The target is an S24/S26 family peptidase from Erysipelotrichales bacteria, possibly just one domain of it. Its binding site combines two strands, open to backbone hydrogen bonding, with a helical stretch bearing hydrophobic side chains and an aspartate.

Target sequence: MGINTEQTKTIQIPEVTRRRIVDIHTYLPVLIDIIKSGKDVSVTVTGSSMAPFLAHLRDSIIVSPPPRQFHRGDMVFFQRQDGSYVMHRIHHLKEGKLYLVGDNQTEIEGPIDPEQVFGIVRKVIRNGKLLQKGDFWWDFFEKAWIRIVPLRPAAVKAVSIVYKLRNRQKR

The starting design, an 85-residue minibinder: DKKNKLIIDEDPVYQFSYKTIFRLLKRFKKYAKSGKLNILIMAYEKDKDYPTLFQIKDEKSLEKAEKYIKKNKKKFGDNSFKIKI

A model of the two together, with the target as the first chain:
């Protein structure tokens, strides 16, 4: 990974008219090879495992080549031994293996071999806005949310109560 | 099944060198065996105002592209190839 020299590719937030739905087993291997060649790939989020950070069909992720070293909070794409493709956040590393959890989950999955990782998410388009390291919500989920896994149900409930109280005041 | 679909955001087009395009074509050969692949390779030669287009659907179309690109190696540079998925 070129920490010192990155290709300065500006990702424009696209108009919503240019999505292509394809078979994952046919096309993801092609995309993995393109990613491993040093290109970023933009795909729409499907499923809810990375909620509340990322929402099904609302948001997109920009997947980049995997780095040589992974850190807690990294969002990664990997392939399980059963062949399924999964995006989760790294909870911790132990003895060279990865232990991961989806943002919407509390069960940590591992050990996962780093060689099973084919991409890392360095940017997202969240609610139509590009987010990356340095943006508040990116840093919150990368640094804080990953550390409070057992408290996530309570945190979600507390946020729901605050929104309900705010909506009552606007009335 | 909900996990059999991938939604690709189509912009931008991926750009590659001569060396990289051959490595990708070699790897794509096994993916093309399904007959379900449909990708576009645009080859921009130094002496032309327009690209040569290769629609990759199967091993035969991939081998045709590989042979043409190899035969015309001297006409290509570092950013001569685009792939559109």
């Amino acid at each position: 990974m070129g920490i010192n020299t990155e290709q300065t590719k500006t990702i424009q937030i696209p108009e919503v008219t240019r999505r292509r739905i394809v078979d994952i087993h046919t096309y993801l291997p092609v995309l993995i090879d393109i990613i491993k060649s040093g290109k970023d790939v933009s795909v729409t989020v499907t499923g809810s495992s990375m909620a509340p950070f990322l929402a099904h069909l609302r948001d997109s992720i920009i997947v980049s080549p995997p780095p040589r070293q992974f850190h807690r909070g990294d969002m990664v794409f990997f392939q399980r031994q059963d062949g399924s493709y999964v995006m989760h956040r790294i909870h911790h590393l132990k003895e060279g293996k990865l232990y991961l959890v989806g943002d919407n989950q509390t069960e940590i999955e591992g050990p996962i071999d780093p060689e099973q990782v084919f991409g890392i998410v360095r940017k997202v388009i969240r609610n139509g806005k590009l987010l990356q390291k340095g943006d508040f919500w990116w840093d919150f989920f990368e640094k804080a949310w990953i550390r409070i896994v057992p408290l996530r149900p309570a945190a979600v409930k507390a946020v729901s109560i605050v929104y309900k109280l705010r909506n009552r005041q606007k009335r | 099944d909900k996990k059999n679909k991938l939604i690709i955001d189509e912009d931008p087009v991926y750009q590659f060198s001569y060396k990289t395009i051959f490595r990708l074509l070699k790897r794509f050969k096994k993916y093309a065996k399904s007959g379900k692949l449909n990708i576009l390779i645009m080859a921009y030669e130094k002496d032309k105002d327009y690209p040569t287009l290769f629609q990759i659907k199967d091993e035969k179309s991939l081998e045709k592209a590989e042979k043409y690109i190899k035969k015309n190696k001297k006409k290509f540079g570092d950013n001569s190839f685009k792939i559109k998925i």

All structures and effects on binding here are computed predictions, not measurements. Each variant is compared with its parent, the best design so far, and its changes carry forward only where stated.

## Variant 1: L6Y

Binder L6 pairs its backbone with target V22 and nestles against V22, I24, L28 and V43. Does L to Y at position 6 bring stronger predicted binding?

No, predicted binding weakens greatly. No reliable pose emerges, perhaps because the large, polar-tipped ring fits this hydrophobic patch poorly.

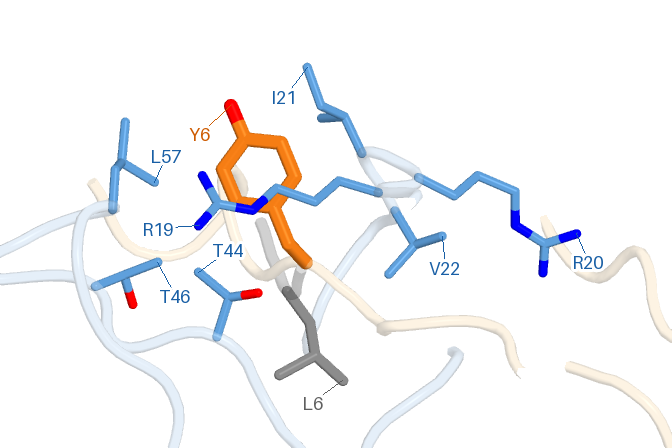
L6Y beside target R19 to V22, T44, T46 and L57, with the old side chain gray, the new one orange and target residues blue. Dashes in these pictures mark polar contacts in a single prediction; a bond that most other predictions lack is treated as absent in the text.

## Variant 2: Y31R

Binder Y31 rests on target P29, V30 and D33, and hydrogen bonds to D33. Should Y to R at position 31 be considered a predicted gain?

No, it loses predicted binding, and its placement becomes uncertain. Arginine could pair with aspartate, but probably cannot replace the ring's packing.

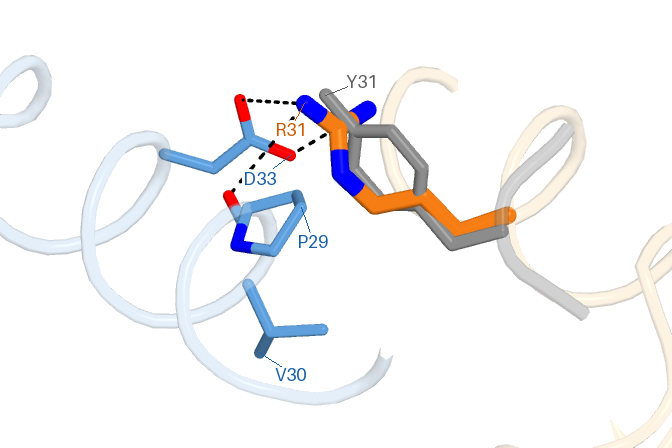
Y31R with target P29, V30 and D33.

## Variant 3: N4H and F28L

Binder N4 hydrogen bonds to target H25 and pairs backbones with I24, while binder F28 touches target V30. Do N to H at position 4 and F to L at position 28 push predicted affinity up or down?

Far down, in the prediction. With no dependable pose and neither change tested alone, the cause stays open.

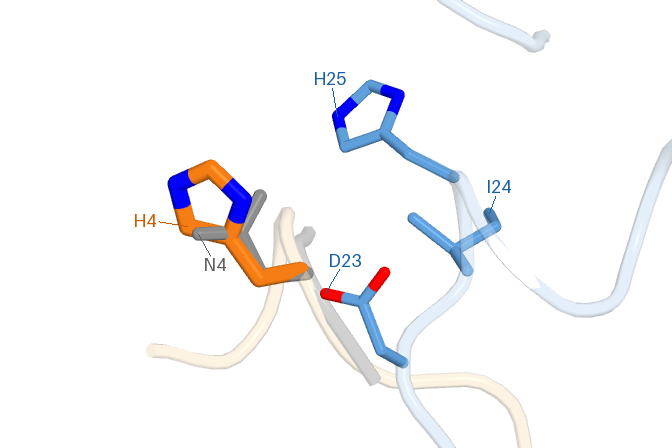
N4H with target D23, I24 and H25.

## Variant 4: R27E

Binder R27 forms a salt bridge with target D33. Does R to E at position 27 gain or lose predicted affinity?

It loses a great deal of predicted affinity. The complex cannot be placed reliably, plausibly because two negative charges would now face each other.

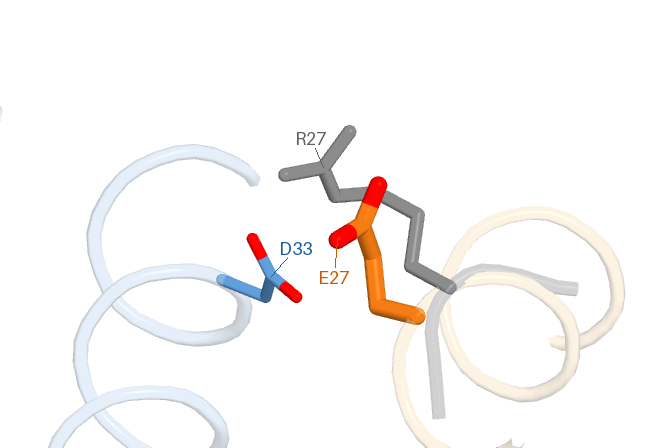
R27E laid onto the parent's pose, with target D33.

## Variant 5: D9P

Binder D9 pairs backbones with target S42, hydrogen bonds to S42, T44 and S60, and touches V43. Can D to P at position 9 be regarded as beneficial?

Yes, it is predicted to help, and this variant becomes the parent. Proline leans on target S42 without those hydrogen bonds, and binder I8 leaves target L31. These losses do not explain the gain; proline may stiffen the chain or avoid burying a charge.

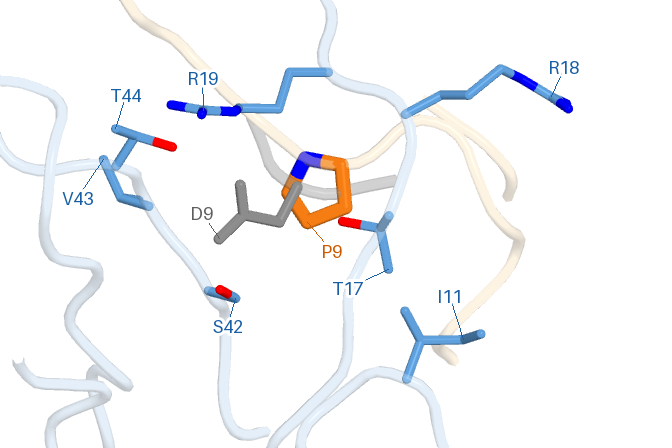
D9P with target I11, T17 to R19 and S42 to T44.

## Variant 6: L53K and L62I

Neither binder L53, in the fourth strand, nor L62, in the second helix, steadily touches the target. Do L to K at position 53 and L to I at position 62 strengthen modelled binding?

Yes, stronger binding is predicted, and both changes carry forward. Neither new residue makes steady contact, but binder S34 gains a hydrogen bond to target T26, and binder K36 a salt bridge to target D23. The effect seems indirect, and neither change can claim it alone.

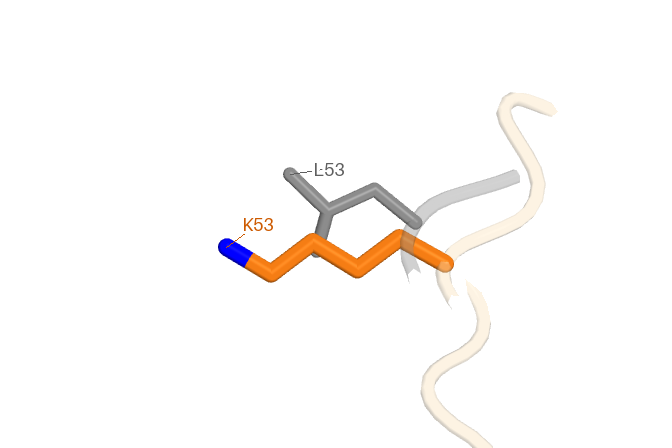
L53K, with no target residue near enough to draw.

## Variant 7: P12Q

Binder P12, in the second strand, touches I3 and N4 near the target's amino terminus. Should P to Q at position 12 count as a predicted gain?

Yes, it gains predicted binding and becomes the parent. Glutamine lies against target S42 and hydrogen bonds to its backbone, which proline's side chain cannot do. Binder F16 and R23 also reach target S37, while binder L6 leaves target V43. The added polar contacts probably help.

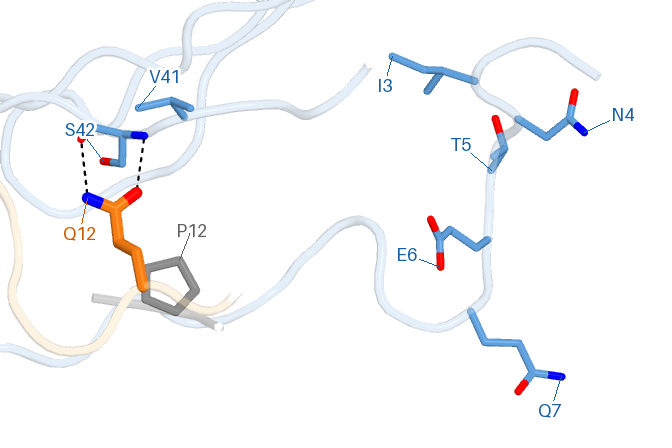
P12Q with target I3 to Q7, V41 and S42.

## Variant 8: Y14F

Binder Y14 sits against target I34, K39 and V41. Would you expect Y to F at position 14 to push affinity up or down?

Neither direction, it seems: predicted affinity is about the same. Phenylalanine keeps the same partners, suggesting the hydroxyl is dispensable.

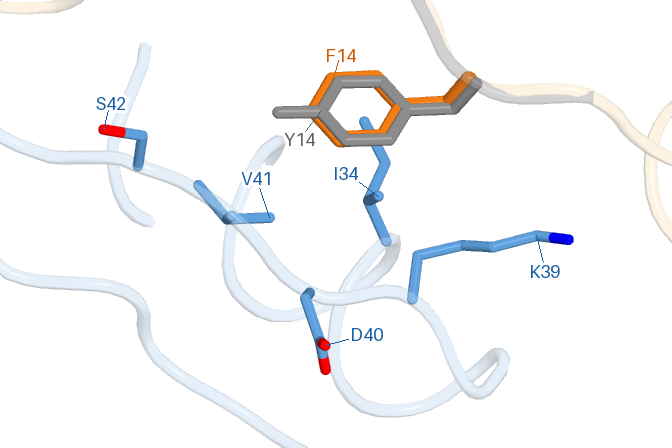
Y14F with target I34 and K39 to S42.

## Variant 9: N4D

Binder N4, in a loop, hydrogen bonds to target I24 and H25. Does N to D at position 4 gain or lose modelled affinity?

Neither; predicted affinity is roughly conserved. Aspartate preserves the bonds, probably because it resembles asparagine in shape.

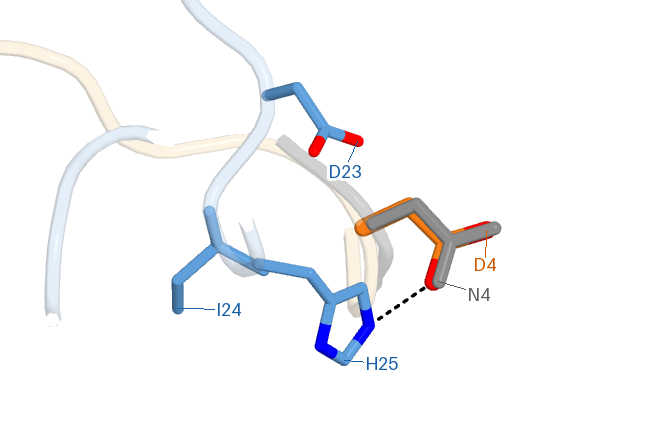
N4D with target D23, I24 and H25.

## Variant 10: P9L

In the parent, binder P9 touches target S42 and V43. Is P to L at position 9 beneficial for engaging the target?

No, it is predicted to be detrimental. Leucine instead meets target V22, Y27 and L31 and pairs backbones with R20, the usual partner of binder I8. This suggests the strand slips into a less favorable alignment.

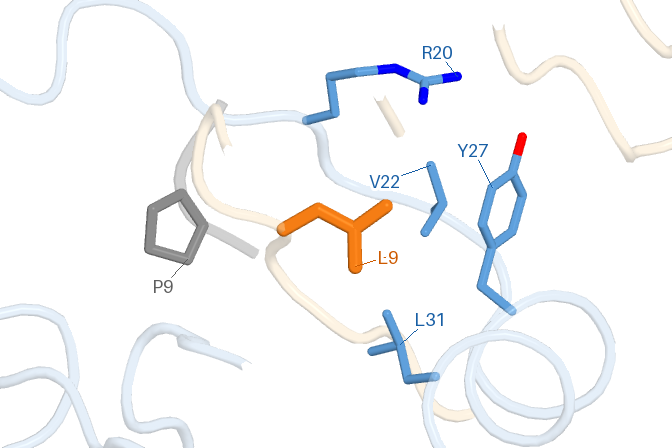
P9L with target R20, V22, Y27 and L31, the parent laid onto the new pose.

## Variant 11: L6I and P9Q

Binder L6 now contacts target V22, I24, Y27 and L28, and binder P9 contacts target S42 and V43. Do L to I at position 6 and P to Q at position 9 bring stronger predicted binding?

No, predicted binding weakens. Isoleucine trades target Y27 and L28 for V43, glutamine hydrogen bonds to target S60, and binder I85 leaves target L31. Altered packing or the loss of proline's rigidity could be responsible.

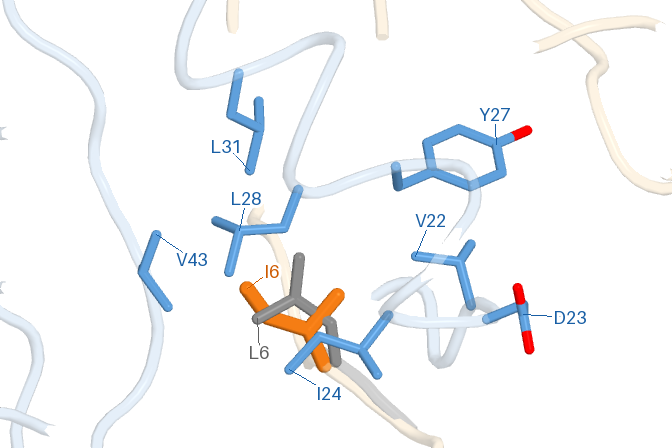
L6I with target V22 to I24, Y27, L28, L31 and V43.

## Variant 12: L6F and I85L

Binder L6 occupies that same hydrophobic patch, and the binder's last residue, I85, touches target L31. Should L to F at position 6 with I to L at position 85 be considered a predicted gain?

No, the pair loses predicted binding. Phenylalanine exchanges target Y27 and L28 for L31, V43 and Y85, while the new leucine moves to target I34. Shape seems to matter beyond hydrophobicity, though either change could be at fault.

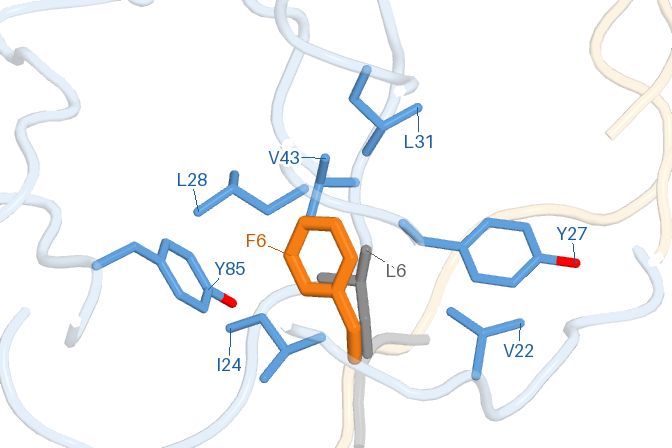
L6F with target V22, I24, Y27, L28, L31, V43 and Y85.

## Variant 13: L24K

Binder L24, in the first helix, rests against target D33. In your opinion, does L to K at position 24 move predicted affinity up or down?

Apparently neither, as the prediction barely differs. Lysine forms a salt bridge with target D33 and hydrogen bonds to its backbone and to S37. Losses elsewhere, including the bond from binder R23 to target S37, may cancel the benefit.

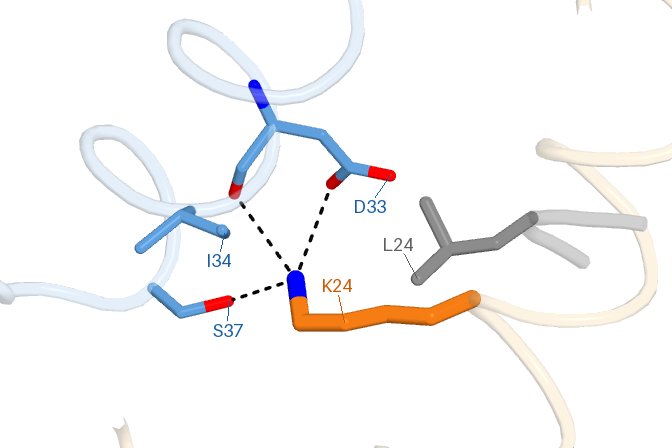
L24K with target D33, I34 and S37.

## Variant 14: Y14A and I39V

Binder Y14 covers target I34, K39 and V41, and binder I39 touches target Y27. Do Y to A at position 14 and I to V at position 39 gain or lose predicted affinity?

They lose predicted affinity. Alanine reaches only target K39, and valine merely grazes target Y27. Reduced packing is the likely cause, at either position or both.

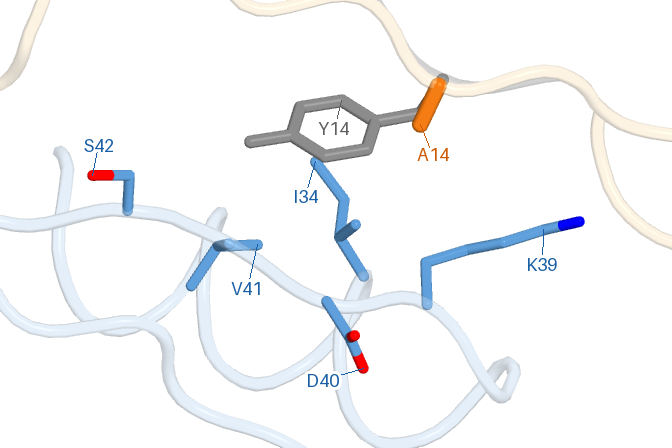
Y14A with target I34 and K39 to S42.

## Variant 15: L6E

Binder L6 lies among target V22, I24, Y27 and L28. Can L to E at position 6 be regarded as helpful?

No, it is predicted to be highly detrimental. The pose shifts: glutamate touches target I21, and binder K5 and I7 take over the backbone bonds to target I24 and V22. The strand probably slides to keep the charge out of the hydrophobic patch.

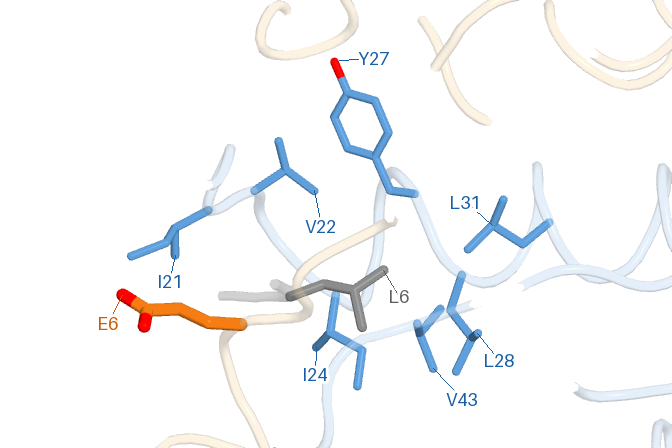
L6E with target I21, V22, I24, Y27, L28, L31 and V43.

## Variant 16: R27F

Binder R27 still pairs with target D33. Does R to F at position 27 produce stronger modelled binding?

No, predicted binding falls sharply, leaving no trustworthy pose. Since an uncharged ring fares badly, as glutamate does, losing the salt bridge is a likely shared cause.

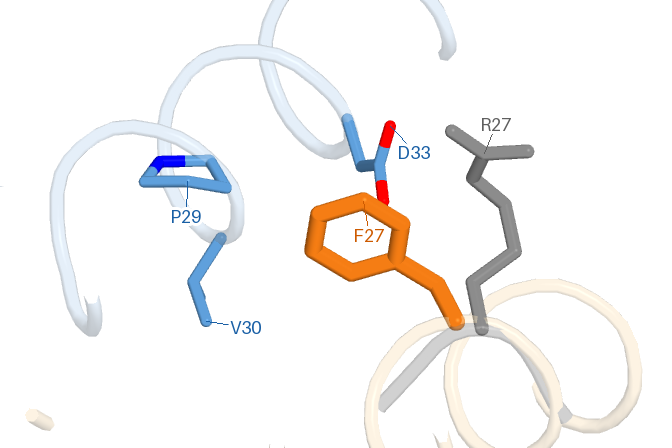
R27F laid onto the parent's pose, with target P29, V30 and D33.

## Variant 17: E10Y and Q12L

Binder E10 pairs backbones with target R18 and lies against R18 and R20, while binder Q12 bonds to the backbone of target S42. Should E to Y at position 10 with Q to L at position 12 count as a predicted gain?

No, the variant loses predicted binding. Tyrosine keeps glutamate's contacts, but leucine loses the hydrogen bond and only brushes target S42. That loss may matter, as may removing a negative charge beside two arginines.

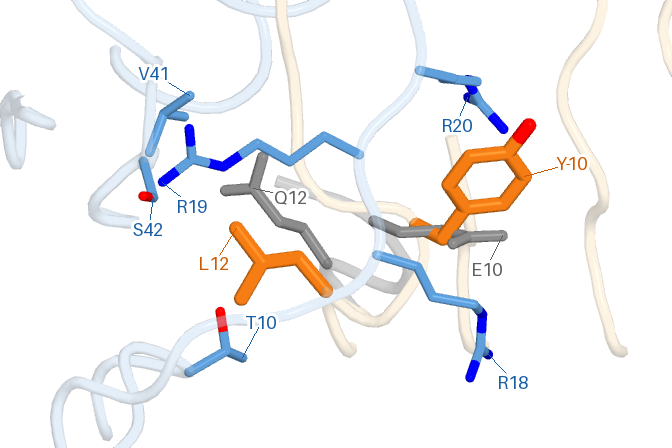
E10Y and Q12L with target T10, R18 to R20, V41 and S42.

## What the predictions favor

The best design is variant 7, predicted to bind far better than the start, with a confidently modelled interface. It carries D to P at position 9, P to Q at position 12, L to K at position 53 and L to I at position 62.

Final sequence: DKKNKLIIPEDQVYQFSYKTIFRLLKRFKKYAKSGKLNILIMAYEKDKDYPTKFQIKDEKSIEKAEKYIKKNKKKFGDNSFKIKI

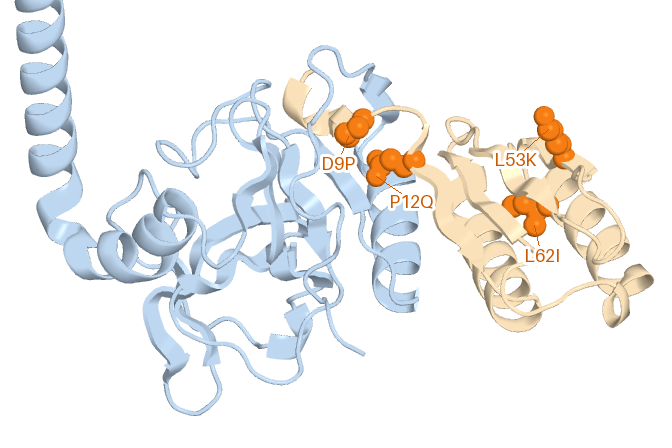
The final complex, with the target pale blue, the binder pale orange and side chains that differ from the start as orange spheres.

Along the binder's first two strands, the predictions favor backbone pairing with target R20, V22 and T44, with leucine at position 6 in the hydrophobic patch. They prefer proline at position 9, glutamine at 12 to bond with target S42, and an aromatic ring at 14 over target I34 and V41. In the first helix, they favor arginine at 27 and tyrosine at 31, both meeting target D33. Binder position 4 accepts N or D, and position 24 accepts L or K.

The predictions argue against tyrosine or glutamate at binder position 6, giving up the positive charge at 27, shrinking 14 and 39 together, and changes that shift the first strand's alignment with the target.